Side-chain swaps in an antibody against the PP7 capsid protein

The target was the capsid protein of Pseudomonas phage PP7: SKTIVLSVGEATRTLTEIQSTADRQIFEEKVGPLVGRLRLTASLRQNGAKTAYRVNLKLDQADVVDCSTSVCGELPKVRYTQVWSHDVTIVANSTEASRKSLYDLTKSLVATSQVEDLVVNLVPLG

The starting antibody Fv, with its heavy and light chains each numbered sequentially, was: VH: EVTLKESGPALVKPTQTLTLTCTFSGFSEDISKMTVGWIRQPPGKALEWLANILYYNEKVYNPSLKNRLTISKDTSKNQVVLTMTNMDPVDTATYYCARFKKNIVVVWGQGTMVTVSS VL: DIQMTQSPSSLSASVGDRVTITCLASEDILNFLAWYQQKPGKAPKLLIYAADTLQSGVPSRFSGSGSGTDYTLTISSLQPEDFATYYCQQHLPYPLTFGGGTKVEIK

Backbone model:
Amino acid sequence: SKTIVLSVGEATRTLTEIQSTADRQIFEEKVGPLVGRLRLTASLRQNGAKTAYRVNLKLDQADVVDCSTSVCGELPKVRYTQVWSHDVTIVANSTEASRKSLYDLTKSLVATSQVEDLVVNLVPLG
Amino acid sequence: EVTLKESGPALVKPTQTLTLTCTFSGFSEDISKMTVGWIRQPPGKALEWLANILYYNEKVYNPSLKNRLTISKDTSKNQVVLTMTNMDPVDTATYYCARFKKNIVVVWGQGTMVTVSS
Amino acid sequence: DIQMTQSPSSLSASVGDRVTITCLASEDILNFLAWYQQKPGKAPKLLIYAADTLQSGVPSRFSGSGSGTDYTLTISSLQPEDFATYYCQQHLPYPLTFGGGTKVEIK
Repeated sequence: SKTIVLSVGEATRTLTEIQSTADRQIFEEKVGPLVGRLRLTASLRQNGAKTAYRVNLKLDQADVVDCSTSVCGELPKVRYTQVWSHDVTIVANSTEASRKSLYDLTKSLVATSQVEDLVVNLVPLG
Repeated sequence: EVTLKESGPALVKPTQTLTLTCTFSGFSEDISKMTVGWIRQPPGKALEWLANILYYNEKVYNPSLKNRLTISKDTSKNQVVLTMTNMDPVDTATYYCARFKKNIVVVWGQGTMVTVSS
Repeated sequence: DIQMTQSPSSLSASVGDRVTITCLASEDILNFLAWYQQKPGKAPKLLIYAADTLQSGVPSRFSGSGSGTDYTLTISSLQPEDFATYYCQQHLPYPLTFGGGTKVEIK
């Protein structure tokens, strides 16, 4: 089956494909931490007029309650979910080079300290 | 060069709780960002992974043992602690503290033998 | 859970022999496979990771190969210090799992 491997420093997290349809894939961390367990949803769709593609990537990070005390019953309870979602519109007649350019620029944007401040420290772009 | 050293009791009675401490020394790296875990090996048998504590203190447990294990990290003491409840003679093993990089063990402690018997 | 099956469980060989050890995963592990050497009374030592990448300081007579579910550790010319038990480990998803081990004995 298909997998996605994410690394942060020395830590590695693995998501395994649990569902695949014509326009949608779902990956899930089968065994992982109770706090921050990962799920990725990816979709690629073309609009009815066939003028654009819509690409969506959604990474869910769920905090679940530790059930070691038996307070939770049979299933872990989700305390909250944090979501990072990318919604990308691609013109149907775009070149591969132009799509690569946008991808590379997006990687650069996310890597800036300004975006980190926005997401982590909750401070407007500086 | 990091060094890991396990400490804890050599003998535990059935039903008791085992507490093992892994102490890090001989390095300048920040333990708070390390992935550290525990692996055990019964005498003459294969290695079994128990638990990892990750970069942001995410804790991952072997599902076969998850209700018995608790792992924690104390960066002020350069220590990682494993607690295992309801010990049984089948839990007799050498217990290793380990540093993981990308789920590969890159540094092993020397191991500590824990015997579970009446 | 991904089960790792090693074969043989033990083998005997002479110094200079080519030795091969096989590790079979119950699912495709995408080359996320490590090999460890363990001598009696000692902690294991990492030899190879990512199926074929040799850890720094490990002699070049050790090599890894394979893909998918089938992986092999090869010692091209067995030396007296290679007497040990060898373990494979998949390092793709949790739970991390090890093979049962292969004990290499010198004739």

All structures and binding effects described here came from computation rather than measurement.

The first mutant, light Leu30Gln in CDR-L1, was expected to bind on par with the starting design, our initial reference. Leucine had rested against target Thr3; glutamine kept that contact and added hydrogen bonds to Thr3 and the target's Ser1 backbone. Those bonds may only have repaid the cost of shedding water. We kept the reference.

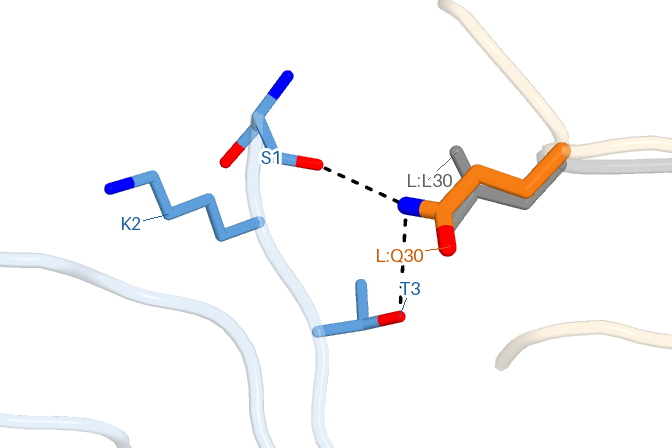
Light Leu30Gln beside target Ser1, Lys2 and Thr3, with the old side chain gray, the new one orange and the target's residues blue. Only one of the repeated predictions is pictured each time, with dashes for its possible hydrogen bonds; only those that persist from model to model count as bonds in the text.

With heavy Lys101Asn in CDR-H3, predicted association was favored over the reference. Both side chains lay against Glu10, in a loop of the target, so the contacts did not explain the gain. Lysine had made no salt bridge there, and perhaps a neutral amide sat more comfortably near the positive heavy Arg99 and Lys102. This became the reference.

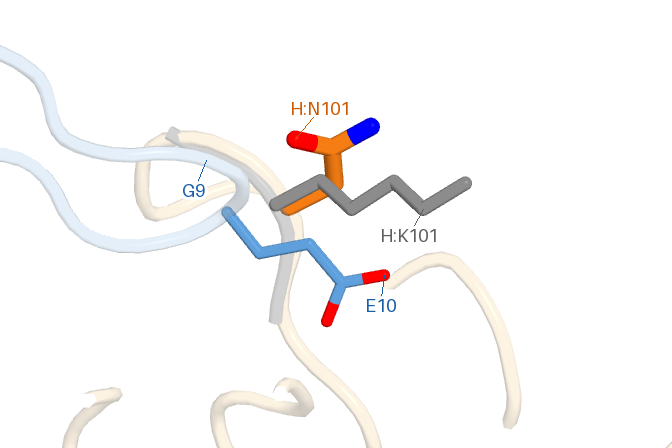
Heavy Lys101Asn beside target Gly9 and Glu10.

Heavy Asn101Lys + light Phe32Arg performed worse than the reference in the predictions. Lysine still met target Glu10, while the CDR-L1 arginine only grazed target Val5, as phenylalanine had. Heavy Thr35 and Tyr55 lost packing against the target, and heavy Glu29 came near the like charge of target Glu10. Undoing the previous gain was the likely cause, and we kept neither swap.

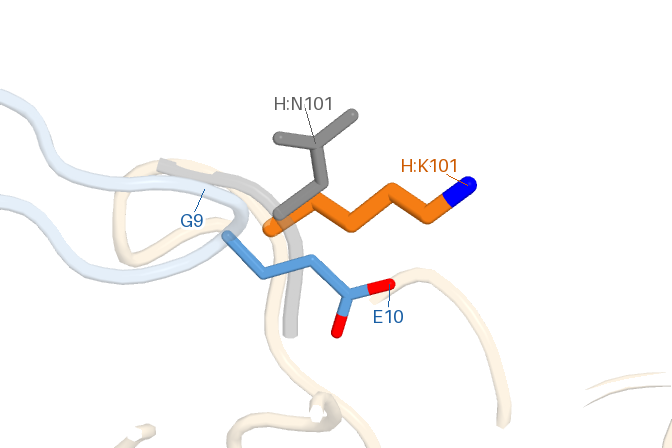
Heavy Asn101Lys beside target Gly9 and Glu10.

Light Pro93Met, in CDR-L3, left predicted affinity about the same. Methionine took over proline's contact with target Thr14. Heavy Lys59, Tyr61 and Lys66 picked up contacts with target Leu34, but to no evident benefit, and the reference stood.

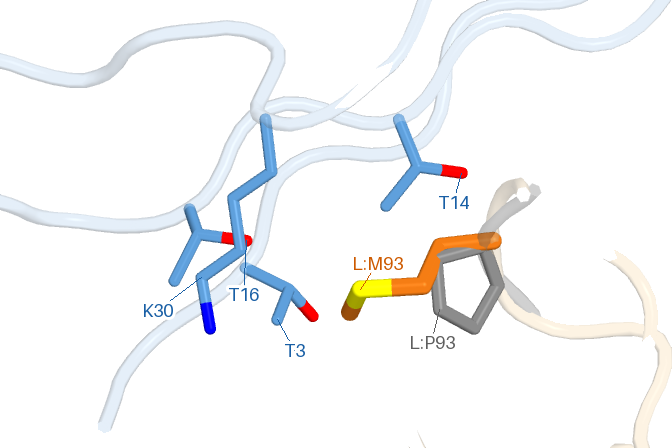
Light Pro93Met with target Thr3, Thr14, Thr16 and Lys30.

Heavy Phe100Arg, in CDR-H3, was expected to bind far more weakly than the reference. Phenylalanine had only brushed target Glu10, yet with arginine the antibody could not be placed reliably on the target. The ring may have supported the loop's shape in a way a flexible, charged side chain could not. We dropped the swap.

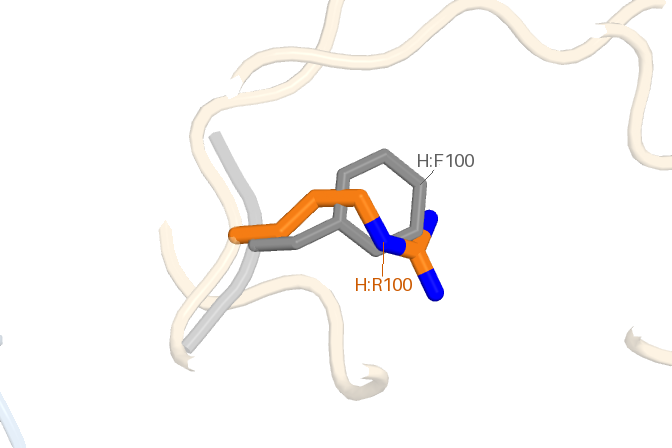
Heavy Phe100Arg, with the old binder laid onto the new pose and no target residue near enough to draw.

For light Leu30Gln, now alongside heavy Asn101, computed association was slightly favored over the reference. Glutamine traded leucine's packing against target Thr3 for a hydrogen bond, a plausible match for that strand residue's hydroxyl. The swap was carried forward, though its earlier neutral showing suggested a marginal or context-dependent benefit.

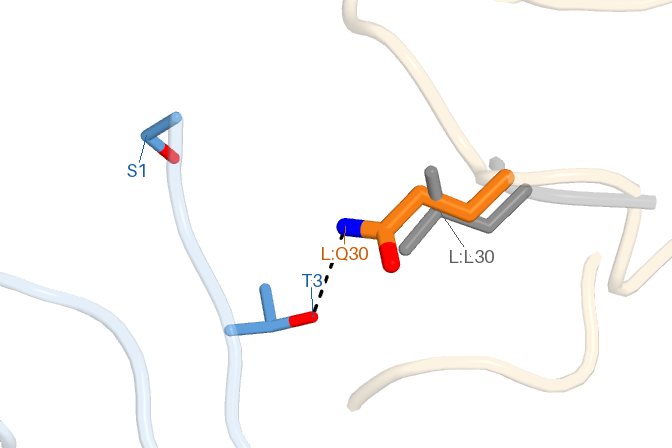
Light Leu30Gln beside target Ser1 and Thr3.

Light Phe32Arg, on its own, was predicted to perform on par with the reference. Arginine lay more fully against target Val5 than phenylalanine had, presumably using its hydrocarbon stem. Heavy Tyr55 reached target Gly9, but heavy Glu29 again approached target Glu10, possibly offsetting these gains. The reference stayed.

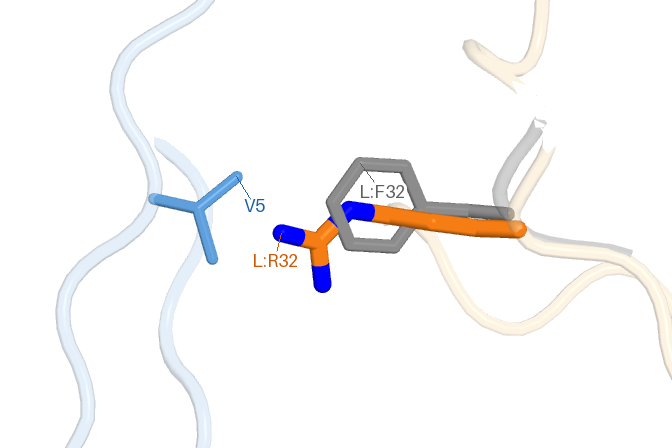
Light Phe32Arg beside target Val5.

Heavy Asn103Gly, in CDR-H3, lost a great deal of predicted affinity. Asparagine had made only glancing contact with target Glu10 and Thr12, but the mutant had no trustworthy bound arrangement. Glycine may have loosened a loop that asparagine helped organize. We kept asparagine.

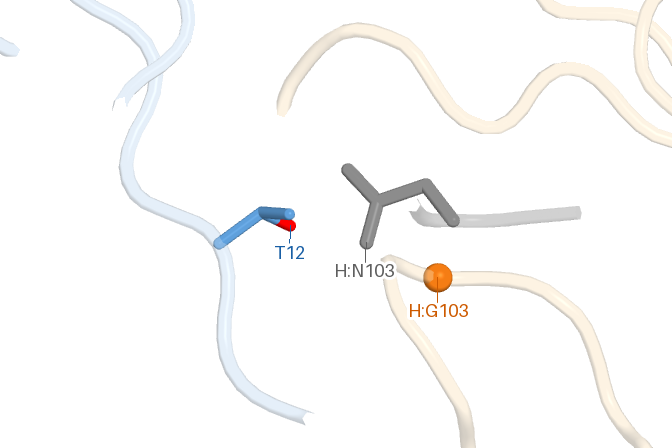
Heavy Asn103Gly beside target Thr12.

Heavy Tyr55Leu + heavy Asn101Lys + light Phe32Arg was expected to bind slightly more weakly than the reference. The CDR-H2 leucine preserved tyrosine's contact with target Val8, lysine stayed against target Glu10, and arginine settled onto target Val5. Heavy Met34 also gained contact with that glutamate. Earlier results cast suspicion on lysine, although this mutant did not isolate it. Nothing was carried forward.

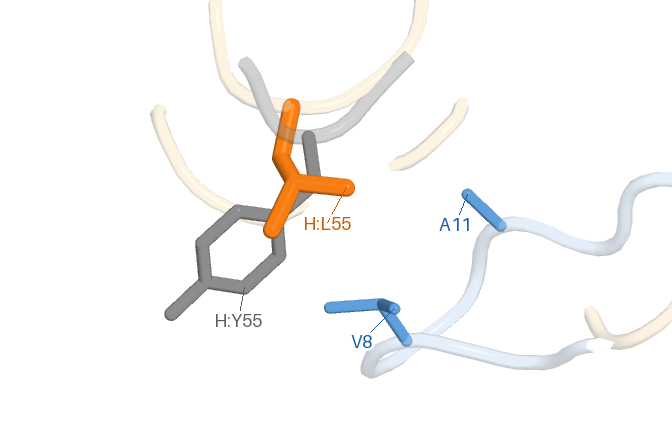
Heavy Tyr55Leu beside target Val8 and Ala11.

With heavy Asn103Tyr, modelled association was strongly disfavored relative to the reference. Asparagine's faint contacts with target Glu10 and Thr12 gave way to a complex too uncertain to interpret. Since both tiny glycine and bulky tyrosine fared badly, the loop probably depended on asparagine's particular size or hydrogen bonding. The reference stood.

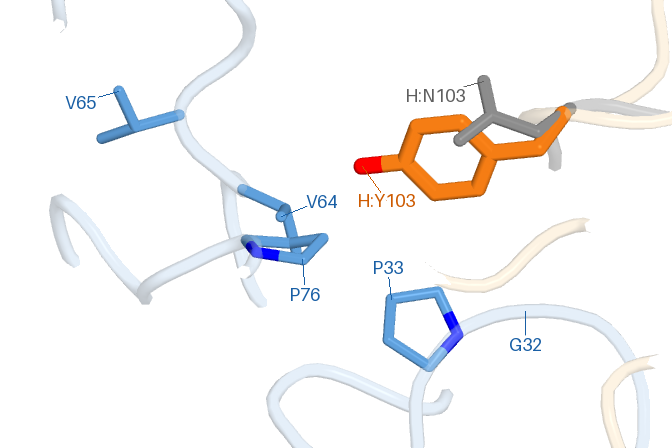
Heavy Asn103Tyr, with the old binder laid onto the new pose, near target Gly32, Pro33, Val64, Val65 and Pro76.

Heavy Phe100Leu + heavy Asn101Lys + light Gln30Asn performed worse than the reference in the predictions. The heavy swaps left their contacts with target Glu10 much as before. The light-chain asparagine, one methylene shorter than glutamine, lost the hydrogen bond to target Thr3. Extra packing by heavy Met34, Leu54 and Tyr55 apparently did not compensate. Any of the swaps could have contributed, and we kept none.

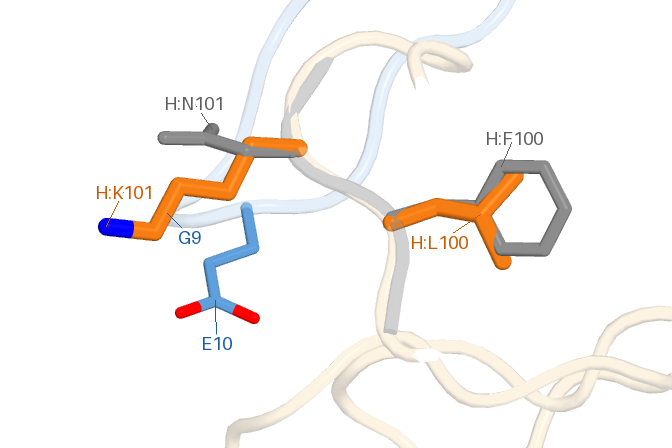
Heavy Phe100Leu + heavy Asn101Lys beside target Gly9 and Glu10.

Heavy Tyr55Leu + light Phe32Arg + light Pro93Met gained a little predicted affinity. Leucine and methionine maintained the contacts with target Val8 and Thr14, respectively, while arginine firmed up the contact with target Val5. Small adjustments along these strands may have added up, since each light swap had been neutral alone, but leucine was never tested by itself. All three entered the reference.

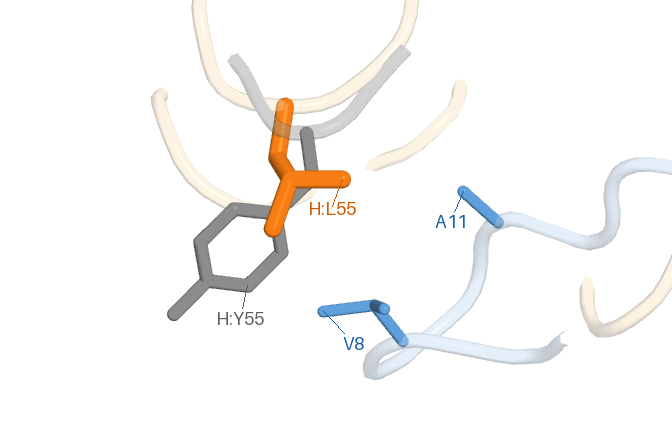
Heavy Tyr55Leu beside target Val8 and Ala11.

Heavy Met34Arg, in CDR-H1, was expected to bind about as well as the reference. Methionine had scarcely reached target Glu10, whereas arginine formed a salt bridge with it. That glutamate already had a partner in heavy Arg99, so another may have added little. We kept methionine.

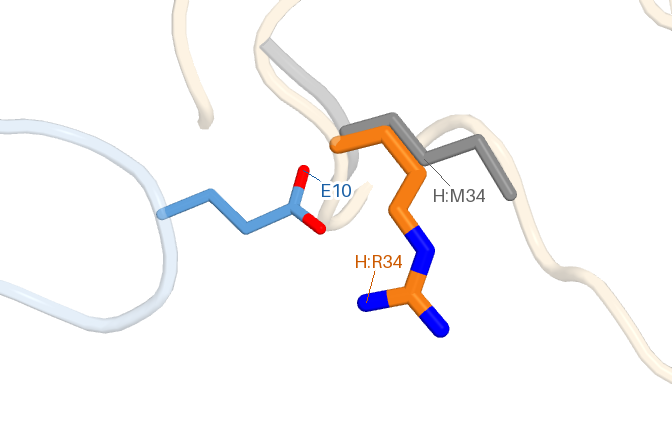
Heavy Met34Arg beside target Glu10.

For heavy Glu29His + light Gln30Lys + light Tyr94Trp, predicted association was on par with the reference. Heavy position 29, in CDR-H1, had no lasting target contact either way. Lysine hydrogen-bonded to the target's Ser1 backbone instead of Thr3, and the larger CDR-L3 ring extended its reach from target Val31 to Arg13 and Gly32 as well. New polar contacts also appeared on the heavy chain. A broader interface had brought no computed advantage, and the reference stayed.

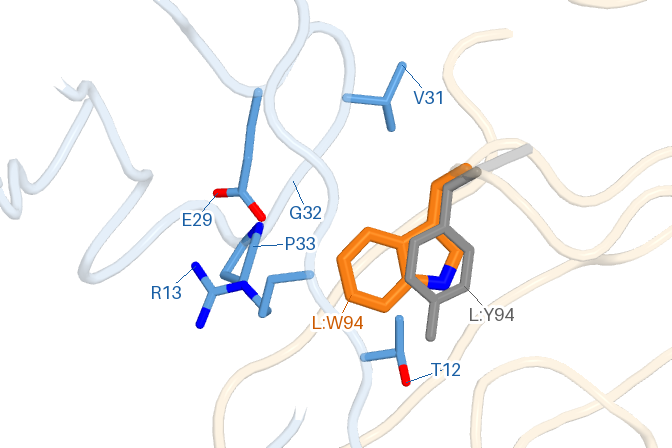
Light Tyr94Trp with target residues including Arg13, Val31 and Gly32.

Heavy Thr35Val + heavy Glu58Ile was predicted to perform slightly better than the reference. In CDR-H1, valine retained threonine's packing and backbone hydrogen bond with target Glu10 and added contact with target Ala11. In CDR-H2, isoleucine gave up a salt bridge to target Arg13 but stayed against target Pro33. Heavy Leu55 shifted from target Val8 to Ala11, and heavy Asn103 gained a hydrogen bond to the target's Thr12 backbone. Nonpolar side chains plausibly suited the alanine and proline, though neither swap could be credited alone. We kept both.

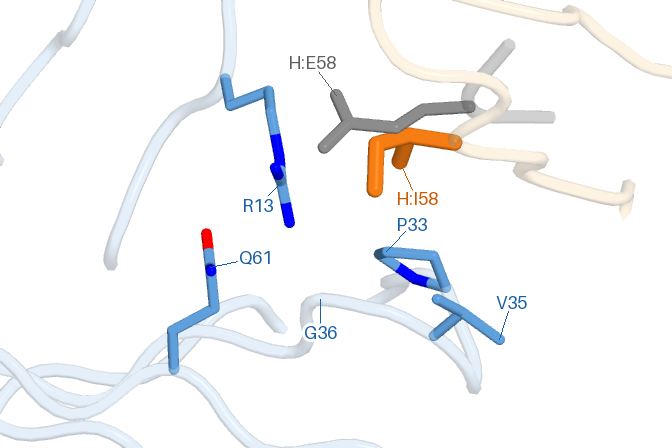
Heavy Glu58Ile with target residues including Arg13, Pro33 and Val35.

That mutant was the best design overall, with a confidently modelled interface and far better predicted binding than the start. It carried heavy Thr35Val + Tyr55Leu + Glu58Ile + Lys101Asn and light Leu30Gln + Phe32Arg + Pro93Met: VH: EVTLKESGPALVKPTQTLTLTCTFSGFSEDISKMVVGWIRQPPGKALEWLANILLYNIKVYNPSLKNRLTISKDTSKNQVVLTMTNMDPVDTATYYCARFNKNIVVVWGQGTMVTVSS VL: DIQMTQSPSSLSASVGDRVTITCLASEDIQNRLAWYQQKPGKAPKLLIYAADTLQSGVPSRFSGSGSGTDYTLTISSLQPEDFATYYCQQHLMYPLTFGGGTKVEIK

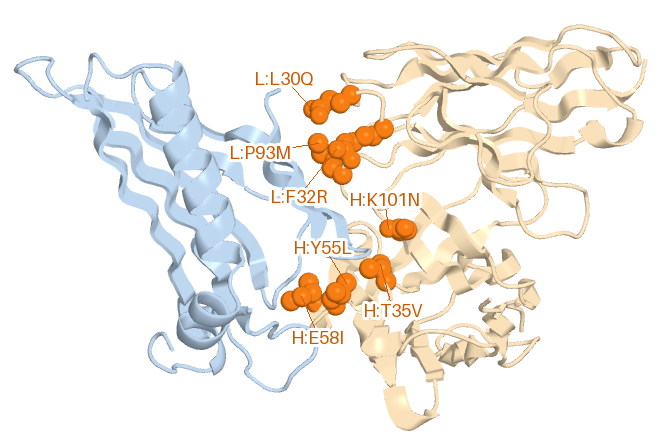
The whole final complex, with the target pale blue, the binder pale orange and side chains that differ from the start as orange spheres.

So what did this target want? The predictions favored a heavy chain gathered around target Glu10, with a salt bridge from Arg99, backbone hydrogen bonds from Val35 and Lys102, and a neutral Asn101. They also favored nonpolar cover for target Ala11 and the Val31 to Pro33 loop, supplied by heavy Val35, Leu54, Leu55, Ile58, Val60 and Pro63 and light Tyr94 and Pro95. Along the strands, the preferred light chain offered a glutamine at 30 long enough to hydrogen-bond to target Thr3, Arg32 against target Val5, and Leu92 and Met93 against target Thr14, although light positions 32 and 93 tolerated quite different side chains.

The predictions argued against lysine at heavy 101 and, most strongly, against arginine at heavy 100 or glycine or tyrosine at heavy 103, where the original residues had hardly touched the target. Extra contacts alone, even a salt bridge, did not reliably improve predicted binding.